Scientist: This site on holo-[acyl-carrier-protein] synthase mixes aromatic and aliphatic side chains with arginines and an acidic strand, so a binder must cover oily surface while accommodating both kinds of charge. We start from a 64-residue minibinder.

Target: MHLTTGIDLVEVKRMKAAVERWGERLLNRVFTPQEIEYSTRGASFYPLRNPRRRRGIPETCGVSSNMVYQHLAGRFAAKEATIKCLGEEIKQRPMAWKDIEIVNNSEGKPEIRFNQKKRRNKKRISLTISHTKDYAVAQAIAYS

Starting binder: SPEDSMDELLDQAFQVFLGNDDIPKKEKKKRARKVLKKIKKFRKKYGKEQDFSKAESALREVLQ

This is the structural model for those sequences.
């Protein structure tokens, strides 16, 4: 019997800074459309730029609510914890962040959906996410 | 392909900047230096047309 674990900690202010810096480029690279929709429900993304002060290049976006960054940080931490948890499997078959989708079940509990169709022999993975204003933490436990 | 290598370097910059606050700061800084070195090698091989300025700035913030 083999049990492996992974943990990751993400500072919410670092997630905010990353979104402000890269905007949709980062969001679309890391998160699925469903994850973005979940994290931003009930909030609005605002451009950080004033169009009249723009230099012809769109600025990054931000939101007025820190909760959005907490949700995004939580999902990123979960993806990273899962990658660490899978260790040797990842070295043999690297996974993109979007291949590890966090979805909430009917009870609101976060679970992992693997978006790679060829991954047949999936370990069972238990996931826990927690966050505050300041940081998000996720732990993944894989078990075969 | 150079485009795949650029995306991979950008991913590495994202990972260093965003993740791994569970590890010692010294190790996180070491990872930041490694990615900066890879970006420098990439620019020498493929030229200045590749824009990594935001990634480099973020990685230098990790080094502070």
């Amino acid at each position: 019997m083999h049990l492996t674990t992974g943990i990751d900690l993400v500072e919410v202010k670092r997630m905010k800074a990353a979104v402000e810096r890269w905007g949709e480029r980062l969001l679309n690279r890391v998160f699925t459309p469903q994850e973005i929709e979940y994290s931003t429900r009930g909030a609005s993304f605002y451009p950080l730029r004033n169009p009249r002060r723009r230099r012809g290049i769109p600025e990054t976006c931000g939101v007025s609510s820190n909760m959005v960054y907490q949700h995004l940080a939580g999902r990123f931490a979960a993806k990273e914890a899962t990658i660490k948890c899978l260790g040797e499997e990842i070295k043999q078959r690297p996974m993109a962040w979007k291949d590890i989708e966090i979805v909430n079940n009917s009870e609101g509990k976060p679970e992992i959906r693997f978006n790679q169709k060829k991954r047949r022999n999936k370990k069972r993975i238990s996931l826990t996410i927690s966050h505050t204003k300041d940081y998000a933490v996720a732990q993944a436990i894989a078990y075969s | 392909s150079p485009e795949d290598s650029m995306d991979e370097l950008l991913d590495q910059a994202f990972q260093v900047f965003l993740g791994n606050d569970d590890i010692p700061k010294k190790e996180k800084k070491k990872r930041a230096r490694k990615v900066l070195k890879k970006i420098k090698k990439f620019r020498k091989k493929y030229g200045k047309e590749q824009d990594f300025s935001k990634a480099e700035s973020a990685l230098r913030e990790v080094l502070q």

Colleague: Every structure and binding effect we discuss is computed, not measured. The binder's first helix lies against the target's helices, the following loop meets a target strand, and the third helix reaches target Arg21 and Trp22.

Scientist: The first design makes L10T and F14W in the first helix. Leu10 rests against target Arg25, and Phe14 against target Trp22, Leu26, Arg29 and Trp97. Does the pair sacrifice predicted binding strength?

Colleague: No, predicted strength improves, and this becomes the incumbent, the design to beat. Thr10 hydrogen-bonds to target Arg25, while Trp14 keeps the old ring's partners and adds Arg25. The larger ring probably fills the site better, though either replacement could be responsible.

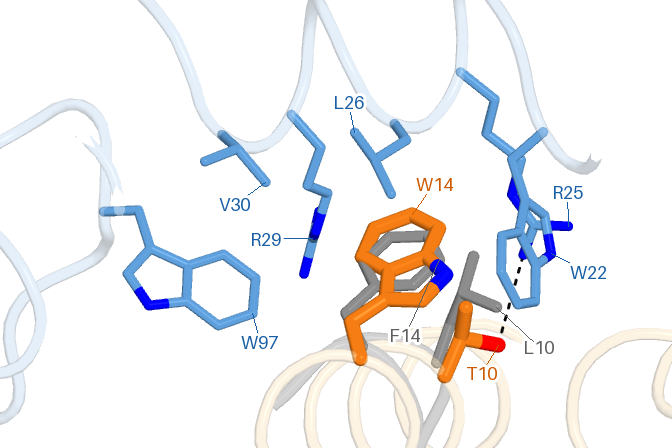
F14W and L10T near target Trp22, Arg25, Arg29 and Trp97, with old side chains gray, new ones orange and target residues blue. The close-ups each come from a single predicted structure, whose polar contacts are dashed; only those that persist from model to model count as bonds in the text.

Scientist: Now L18A with K54R. Leu18 nestles among target Arg14, Met15, Ala18 and Phe76. Lys54, in the third helix, lies against target Arg21 and Trp22 and hydrogen-bonds to the Arg21 backbone. Does modelled binding drop?

Colleague: Yes, it drops sharply in the model. The binder docks differently, with Ala18 against target Trp22 and Leu26, and Arg54 forming a salt bridge with target Asp8. Alanine may be too small to anchor the original pose.

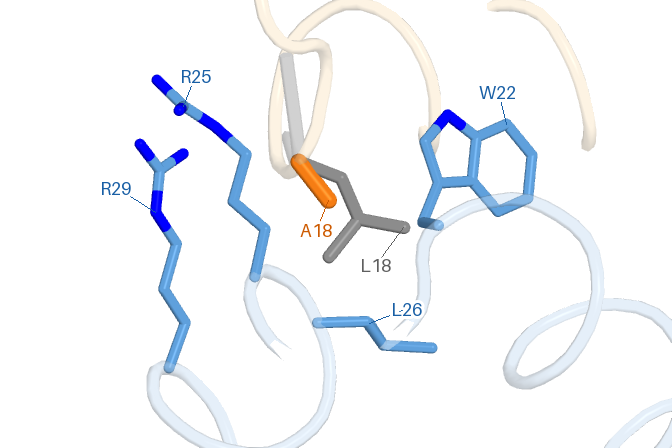
L18A, with the old binder laid onto the new pose, near target Trp22, Arg25, Leu26 and Arg29.

Scientist: Take G19A and A55S. Gly19, in the loop, grazes target Asp8, Leu9, Val10 and Phe76, and Ala55 grazes target Trp22. True or false: this design is predicted to bind less tightly than the incumbent.

Colleague: True, far less tightly by prediction. Ser55 still only brushes target Trp22, but the loop comes loose: binder Asn20 loses its hydrogen bonds to target Asp8 and Lys84, and binder Asp21 its backbone bond to target Leu9. The loop may need glycine's flexibility.

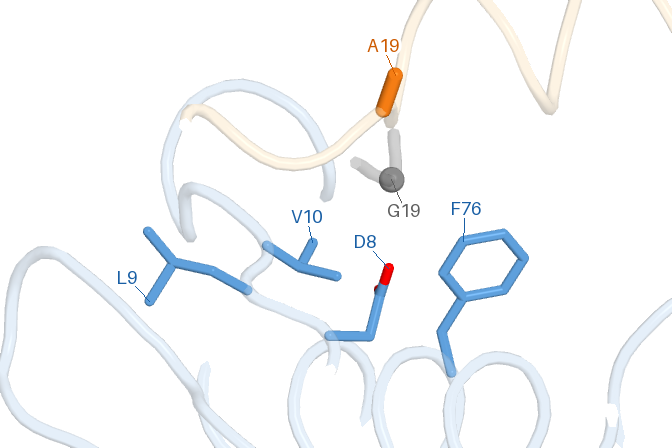
G19A beside target Asp8, Leu9, Val10 and Phe76.

Scientist: Binder Phe17 covers target Arg14, Ala17 and Ala18, with a backbone hydrogen bond to Arg14, while Ala55 hardly reaches target Trp22. What do F17L and A55L do to computed binding?

Colleague: They weaken computed binding greatly. Both leucines settle on target Trp22, and position 17 gives up its former contacts. Binder Leu18 also loses target Arg14. Leucine seems a poor substitute for a flat ring on that patch.

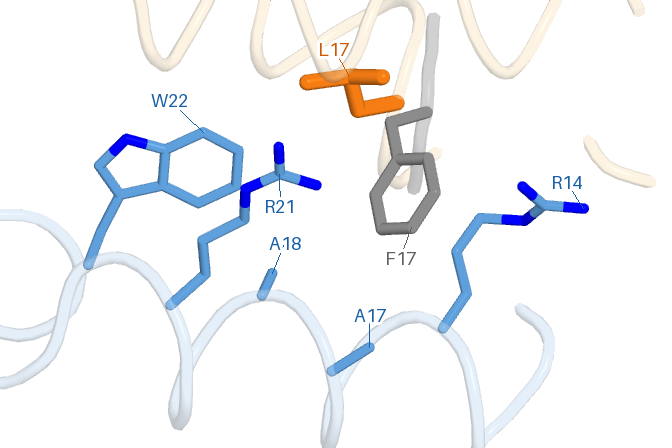
F17L with target Arg14, Ala17, Ala18, Arg21 and Trp22.

Scientist: Another design pairs F17L with Q15K. Besides Phe17's patch around target Arg14, this involves binder Gln15, which hydrogen-bonds to target Glu80. Is predicted strength sacrificed?

Colleague: Yes, predicted strength falls. Lys15 makes a salt bridge with target Glu80, but Leu17 again leaves the patch for target Trp22. The new charge pair apparently cannot make up for that.

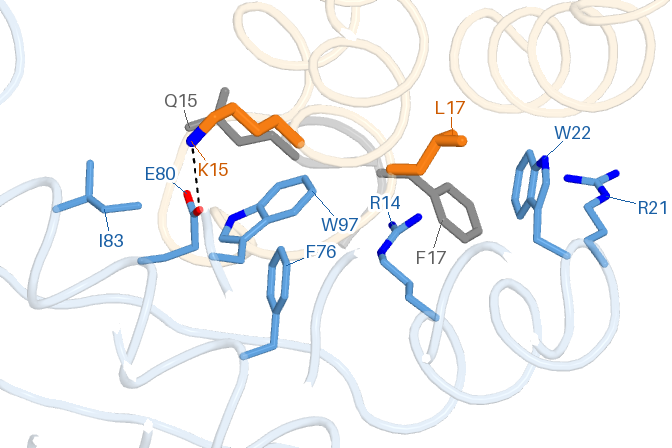
F17L and Q15K near target Arg14, Trp22 and Glu80.

Scientist: Judge L18R with K54M. Leu18 sits by target Met15 and Phe76, and Lys54 bonds to the backbone of target Arg21. Does expected binding drop?

Colleague: Yes, expected binding drops steeply, and no reliable pose emerges. Burying a charge in an oily pocket is generally costly, but that explanation is conjecture here.

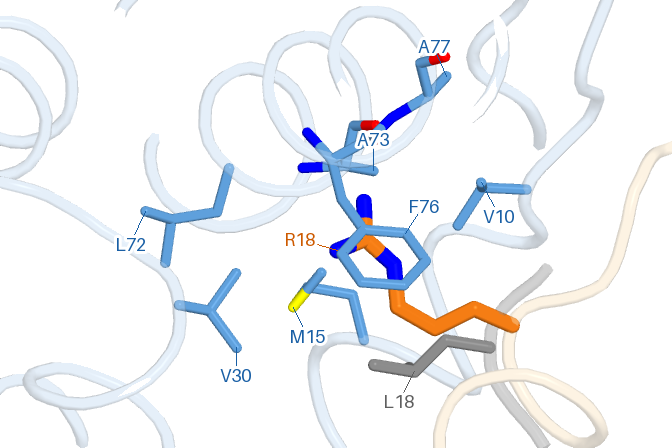
L18R, with the variant laid onto the earlier design's pose, among target Val10, Met15, Val30 and Phe76.

Scientist: Next come D11I and E61W. Asp11 forms a salt bridge with target Arg29 and touches target Trp97; Glu61, in the third helix, pairs with target Arg21. True or false: modelled binding is looser than the incumbent's.

Colleague: True, modelled binding is much looser. The pose shifts, leaving Ile11 grazing target Arg21 and Trp61 on target Ala96. Binder Thr10 and Trp14 both lose target Arg25. The salt bridges probably help hold the helices in register.

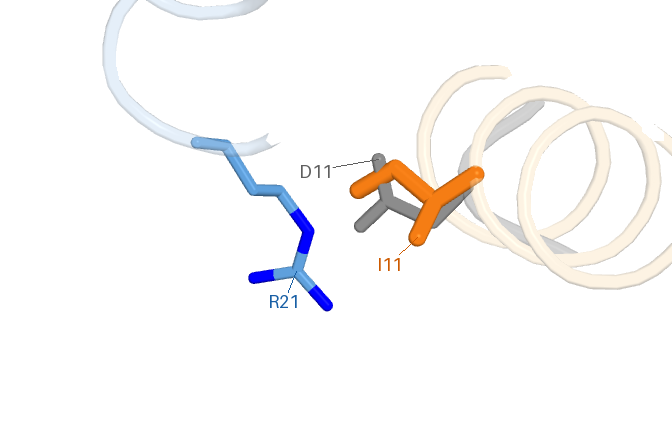
D11I, with the old binder laid onto the new pose, near target Arg21.

Scientist: What do F17L and D22E do to predicted binding? Phe17 lies over target Arg14, and Asp22, in the loop, touches target Ile7 and pairs with target Lys84, close to the target's like-charged Asp8.

Colleague: They weaken predicted binding severely, with no trustworthy pose. That fits the earlier Leu17 designs, although the longer acid may contribute.

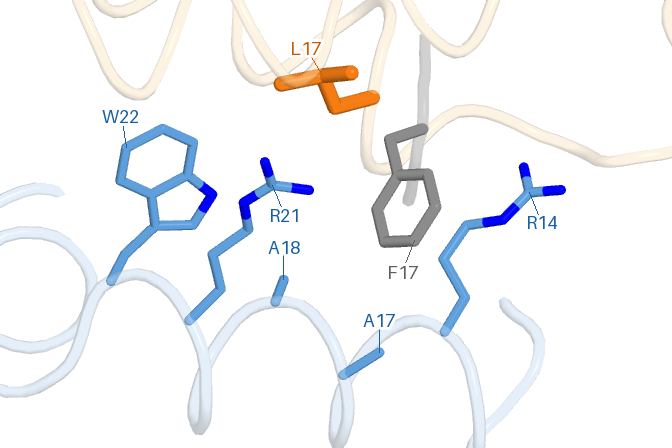
F17L shown with target Arg14, Ala17, Ala18 and Trp22.

Scientist: Consider D7E and D11S in the first helix. Asp7 leans on target Arg29, and Asp11 forms a salt bridge with it. Do they sacrifice computed strength?

Colleague: Yes, computed strength declines. Glu7 bridges to target Arg29, while Ser11 hydrogen-bonds to it and still touches target Trp97. Farther off, binder Asn20 loses target Lys84. An acid at 7 seems not to replace one at 11.

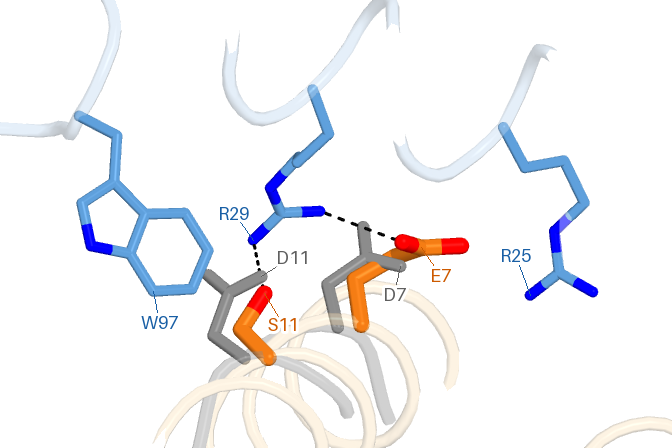
D11S and D7E beside target Arg25, Arg29 and Trp97.

Scientist: Judge F17S with D22E, replacing the ring over target Arg14, Ala17 and Ala18 and the aspartate paired with target Lys84. Does modelled binding drop?

Colleague: Yes, it drops heavily in the model, and the binder cannot be placed with confidence. Serine could hardly cover that patch, but both designs with Glu22 lack a settled pose, so the ring's loss may not be the whole cause.

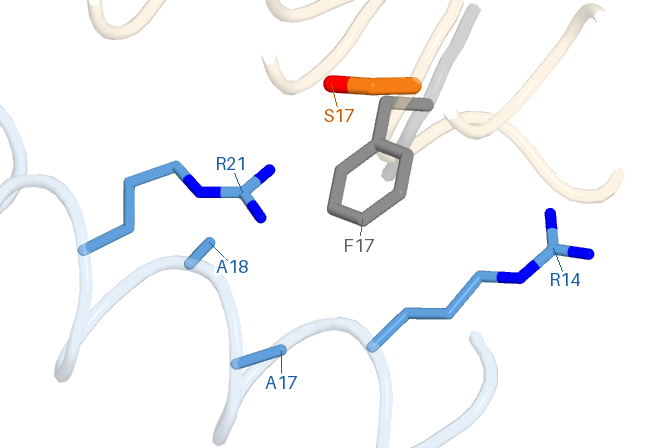
F17S with target Arg14, Ala17, Ala18 and Arg21.

Scientist: Now F17Y and D21G. Phe17 covers that same patch. Binder Asp21 bonds to the backbones of target Leu9 and Glu11 and pairs with target Arg14, near Glu11's negative charge. True or false: predicted binding is weaker than the incumbent's.

Colleague: False; it is predicted to bind more tightly, and becomes the incumbent. Tyr17 keeps the ring's contacts, Gly21 keeps the backbone bond to target Leu9, and binder Asp7 gains a salt bridge with target Arg25. Relieving repulsion from target Glu11 may outweigh losing the Arg14 pairing, though tyrosine's share cannot be separated.

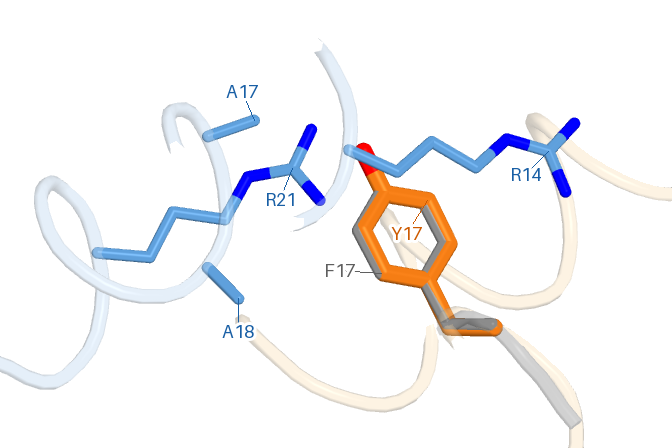
F17Y beside target Arg14, Ala17, Ala18 and Arg21.

Scientist: From that incumbent, what do Q15H and L18V do to expected binding? Gln15 hydrogen-bonds to target Glu80, and Leu18 contacts target Arg14, Met15, Ala18 and Phe76.

Colleague: They weaken expected binding. His15 keeps the bond to target Glu80 and adds target Trp97, but Val18 reaches only target Met15 and Phe76. The shorter side chain probably underfills the pocket.

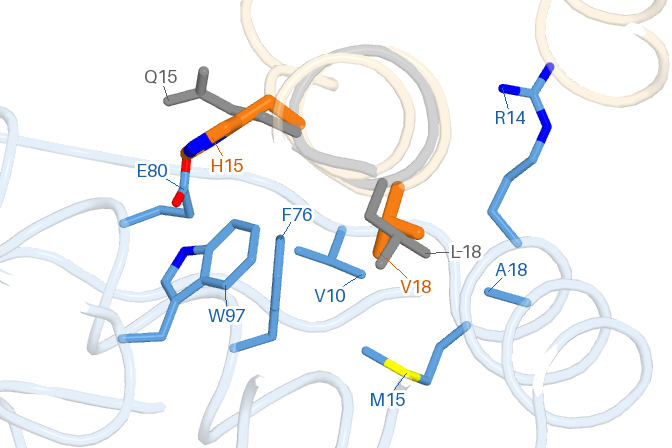
L18V and Q15H near target Met15, Phe76, Glu80 and Trp97.

Scientist: Take D11N and A55R. Asp11 pairs with target Arg29, and Ala55 skims target Trp22. Is predicted strength sacrificed?

Colleague: Yes, predicted strength suffers. Asn11 offers target Arg29 only a neutral hydrogen bond, and Arg55 rests on target Trp22 with its charge near target Arg25. Binder Asp7 also loses its bridge to Arg25. Both replacements plausibly spoil the charge match with this basic surface.

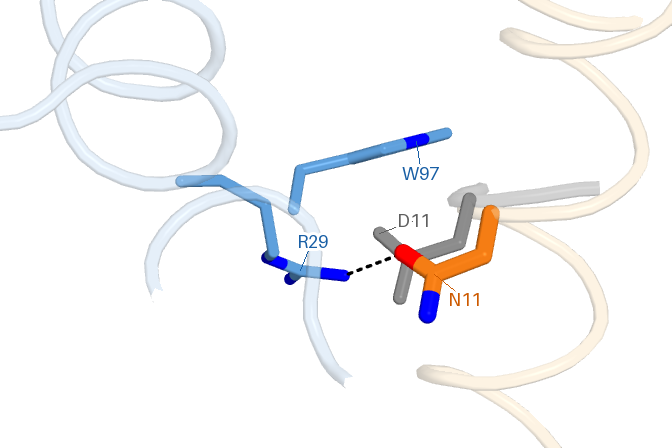
D11N beside target Arg29 and Trp97.

Scientist: Judge L18F with E61R. Leu18 occupies the pocket by target Met15 and Phe76, and Glu61 pairs with target Arg21. Does computed binding drop?

Colleague: Yes, computed binding plunges, and the pose changes. Phe18 moves among target Trp22, Leu26 and Trp97, where binder Trp14 used to sit, and Arg61 bonds to the backbone of target Met95. An oversized ring or repulsion from target Arg21 could each drive the move.

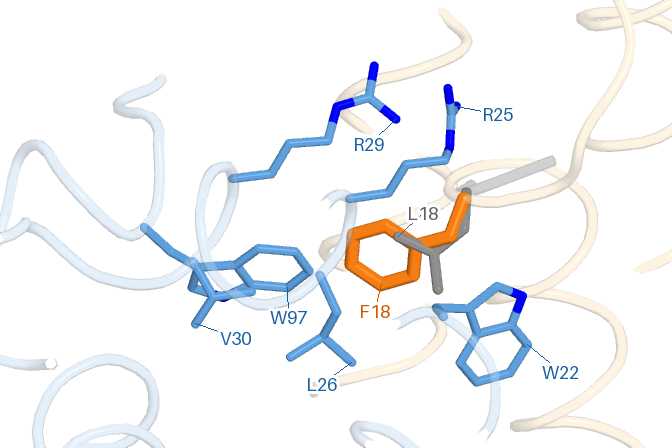
L18F, with the old binder laid onto the new pose, among target Trp22, Leu26, Val30 and Trp97.

Scientist: Now D7F and S57D. Asp7 bridges to target Arg25 and Arg29, while Ser57, in the third helix, grazes target Arg21. True or false: modelled binding is looser than the incumbent's.

Colleague: False; modelled binding is roughly equal, and the incumbent stays. Phe7 only brushes target Arg29, and Asp57 finds no lasting partner. The salt bridges from position 7 appear dispensable, at least in this pairing.

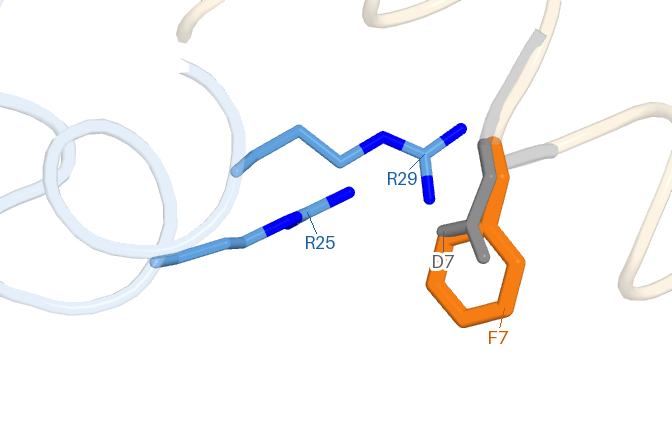
D7F beside target Arg25 and Arg29.

Scientist: Binder Thr10 hydrogen-bonds to target Arg25, and Asp11 pairs with target Arg29 while touching target Trp97. What do T10K and D11R do to predicted binding?

Colleague: They weaken predicted binding markedly. Arg11 still touches target Trp97, but Lys10 sits near target Arg29, and binder Trp14 loses target Arg25, Arg29 and Val30. Repulsion probably pries this stretch of helix away.

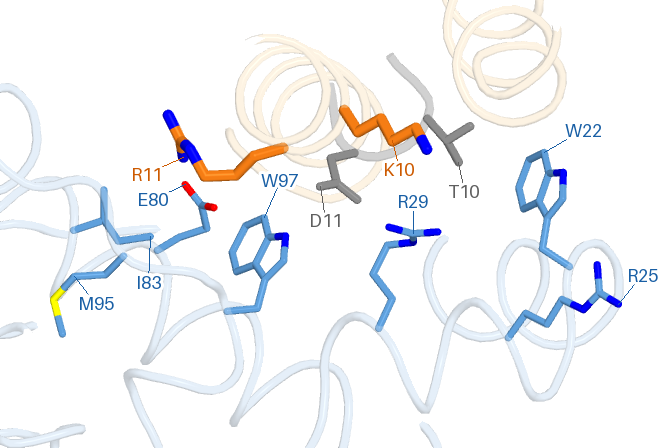
D11R and T10K near target Arg25, Arg29 and Trp97.

Scientist: Consider W14F and G19T. Trp14 contacts target Trp22, Arg25, Leu26, Arg29, Val30 and Trp97, and Gly19 skims target Asp8, Leu9 and Phe76. Do they sacrifice expected strength?

Colleague: Yes, expected strength falls a long way. Phe14 misses target Arg25 and Val30, Thr19 presses on target Glu80, and binder Asn20 loses target Lys84, as it does with Ala19. A smaller ring and a crowded loop may both contribute.

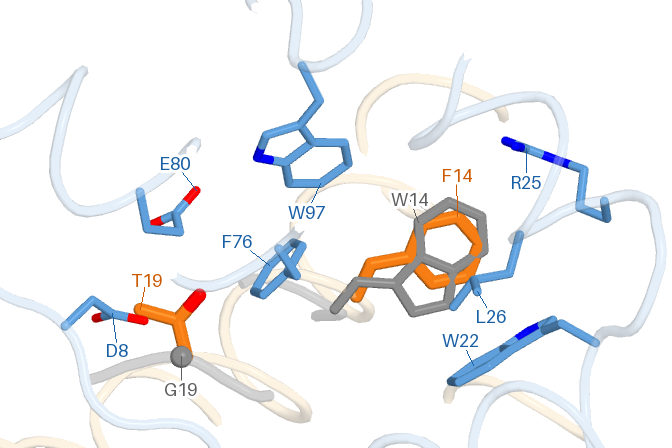
W14F and G19T near target Asp8, Trp22, Leu26, Glu80 and Trp97.

Scientist: Which design is best overall, and what does this target want?

Colleague: The best carries L10T, F14W, F17Y and D21G. It is predicted to bind far better than the starting binder, with a confidently modelled interface.

Final binder: SPEDSMDELTDQAWQVYLGNGDIPKKEKKKRARKVLKKIKKFRKKYGKEQDFSKAESALREVLQ

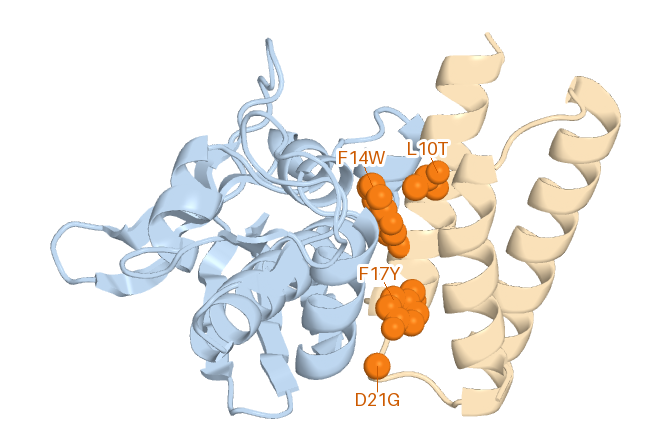
The whole final complex, with the target pale blue, the binder pale orange and side chains that differ from the start as orange spheres.

Colleague: Replacements come in pairs, so individual preferences are inferences. The predictions favor a hydrophobic core on the first helix: tryptophan at 14 between target Trp22 and Trp97, an aromatic ring at 17 over target Arg14, and leucine at 18 against target Met15 and Phe76.

Around that core, they favor Thr10, Asp11 and Glu61 facing target Arg25, Arg29 and Arg21 respectively, and Gln15 facing target Glu80. In the loop, they favor glycines at 19 and 21 along the target's strand, with Asn20 and Asp22 reaching target Lys84. Position 7 looks tolerant. They disfavor positive charge near the target's arginines, neutralizing Asp11, losing the ring at 17, resizing Leu18 and adding a side chain at 19.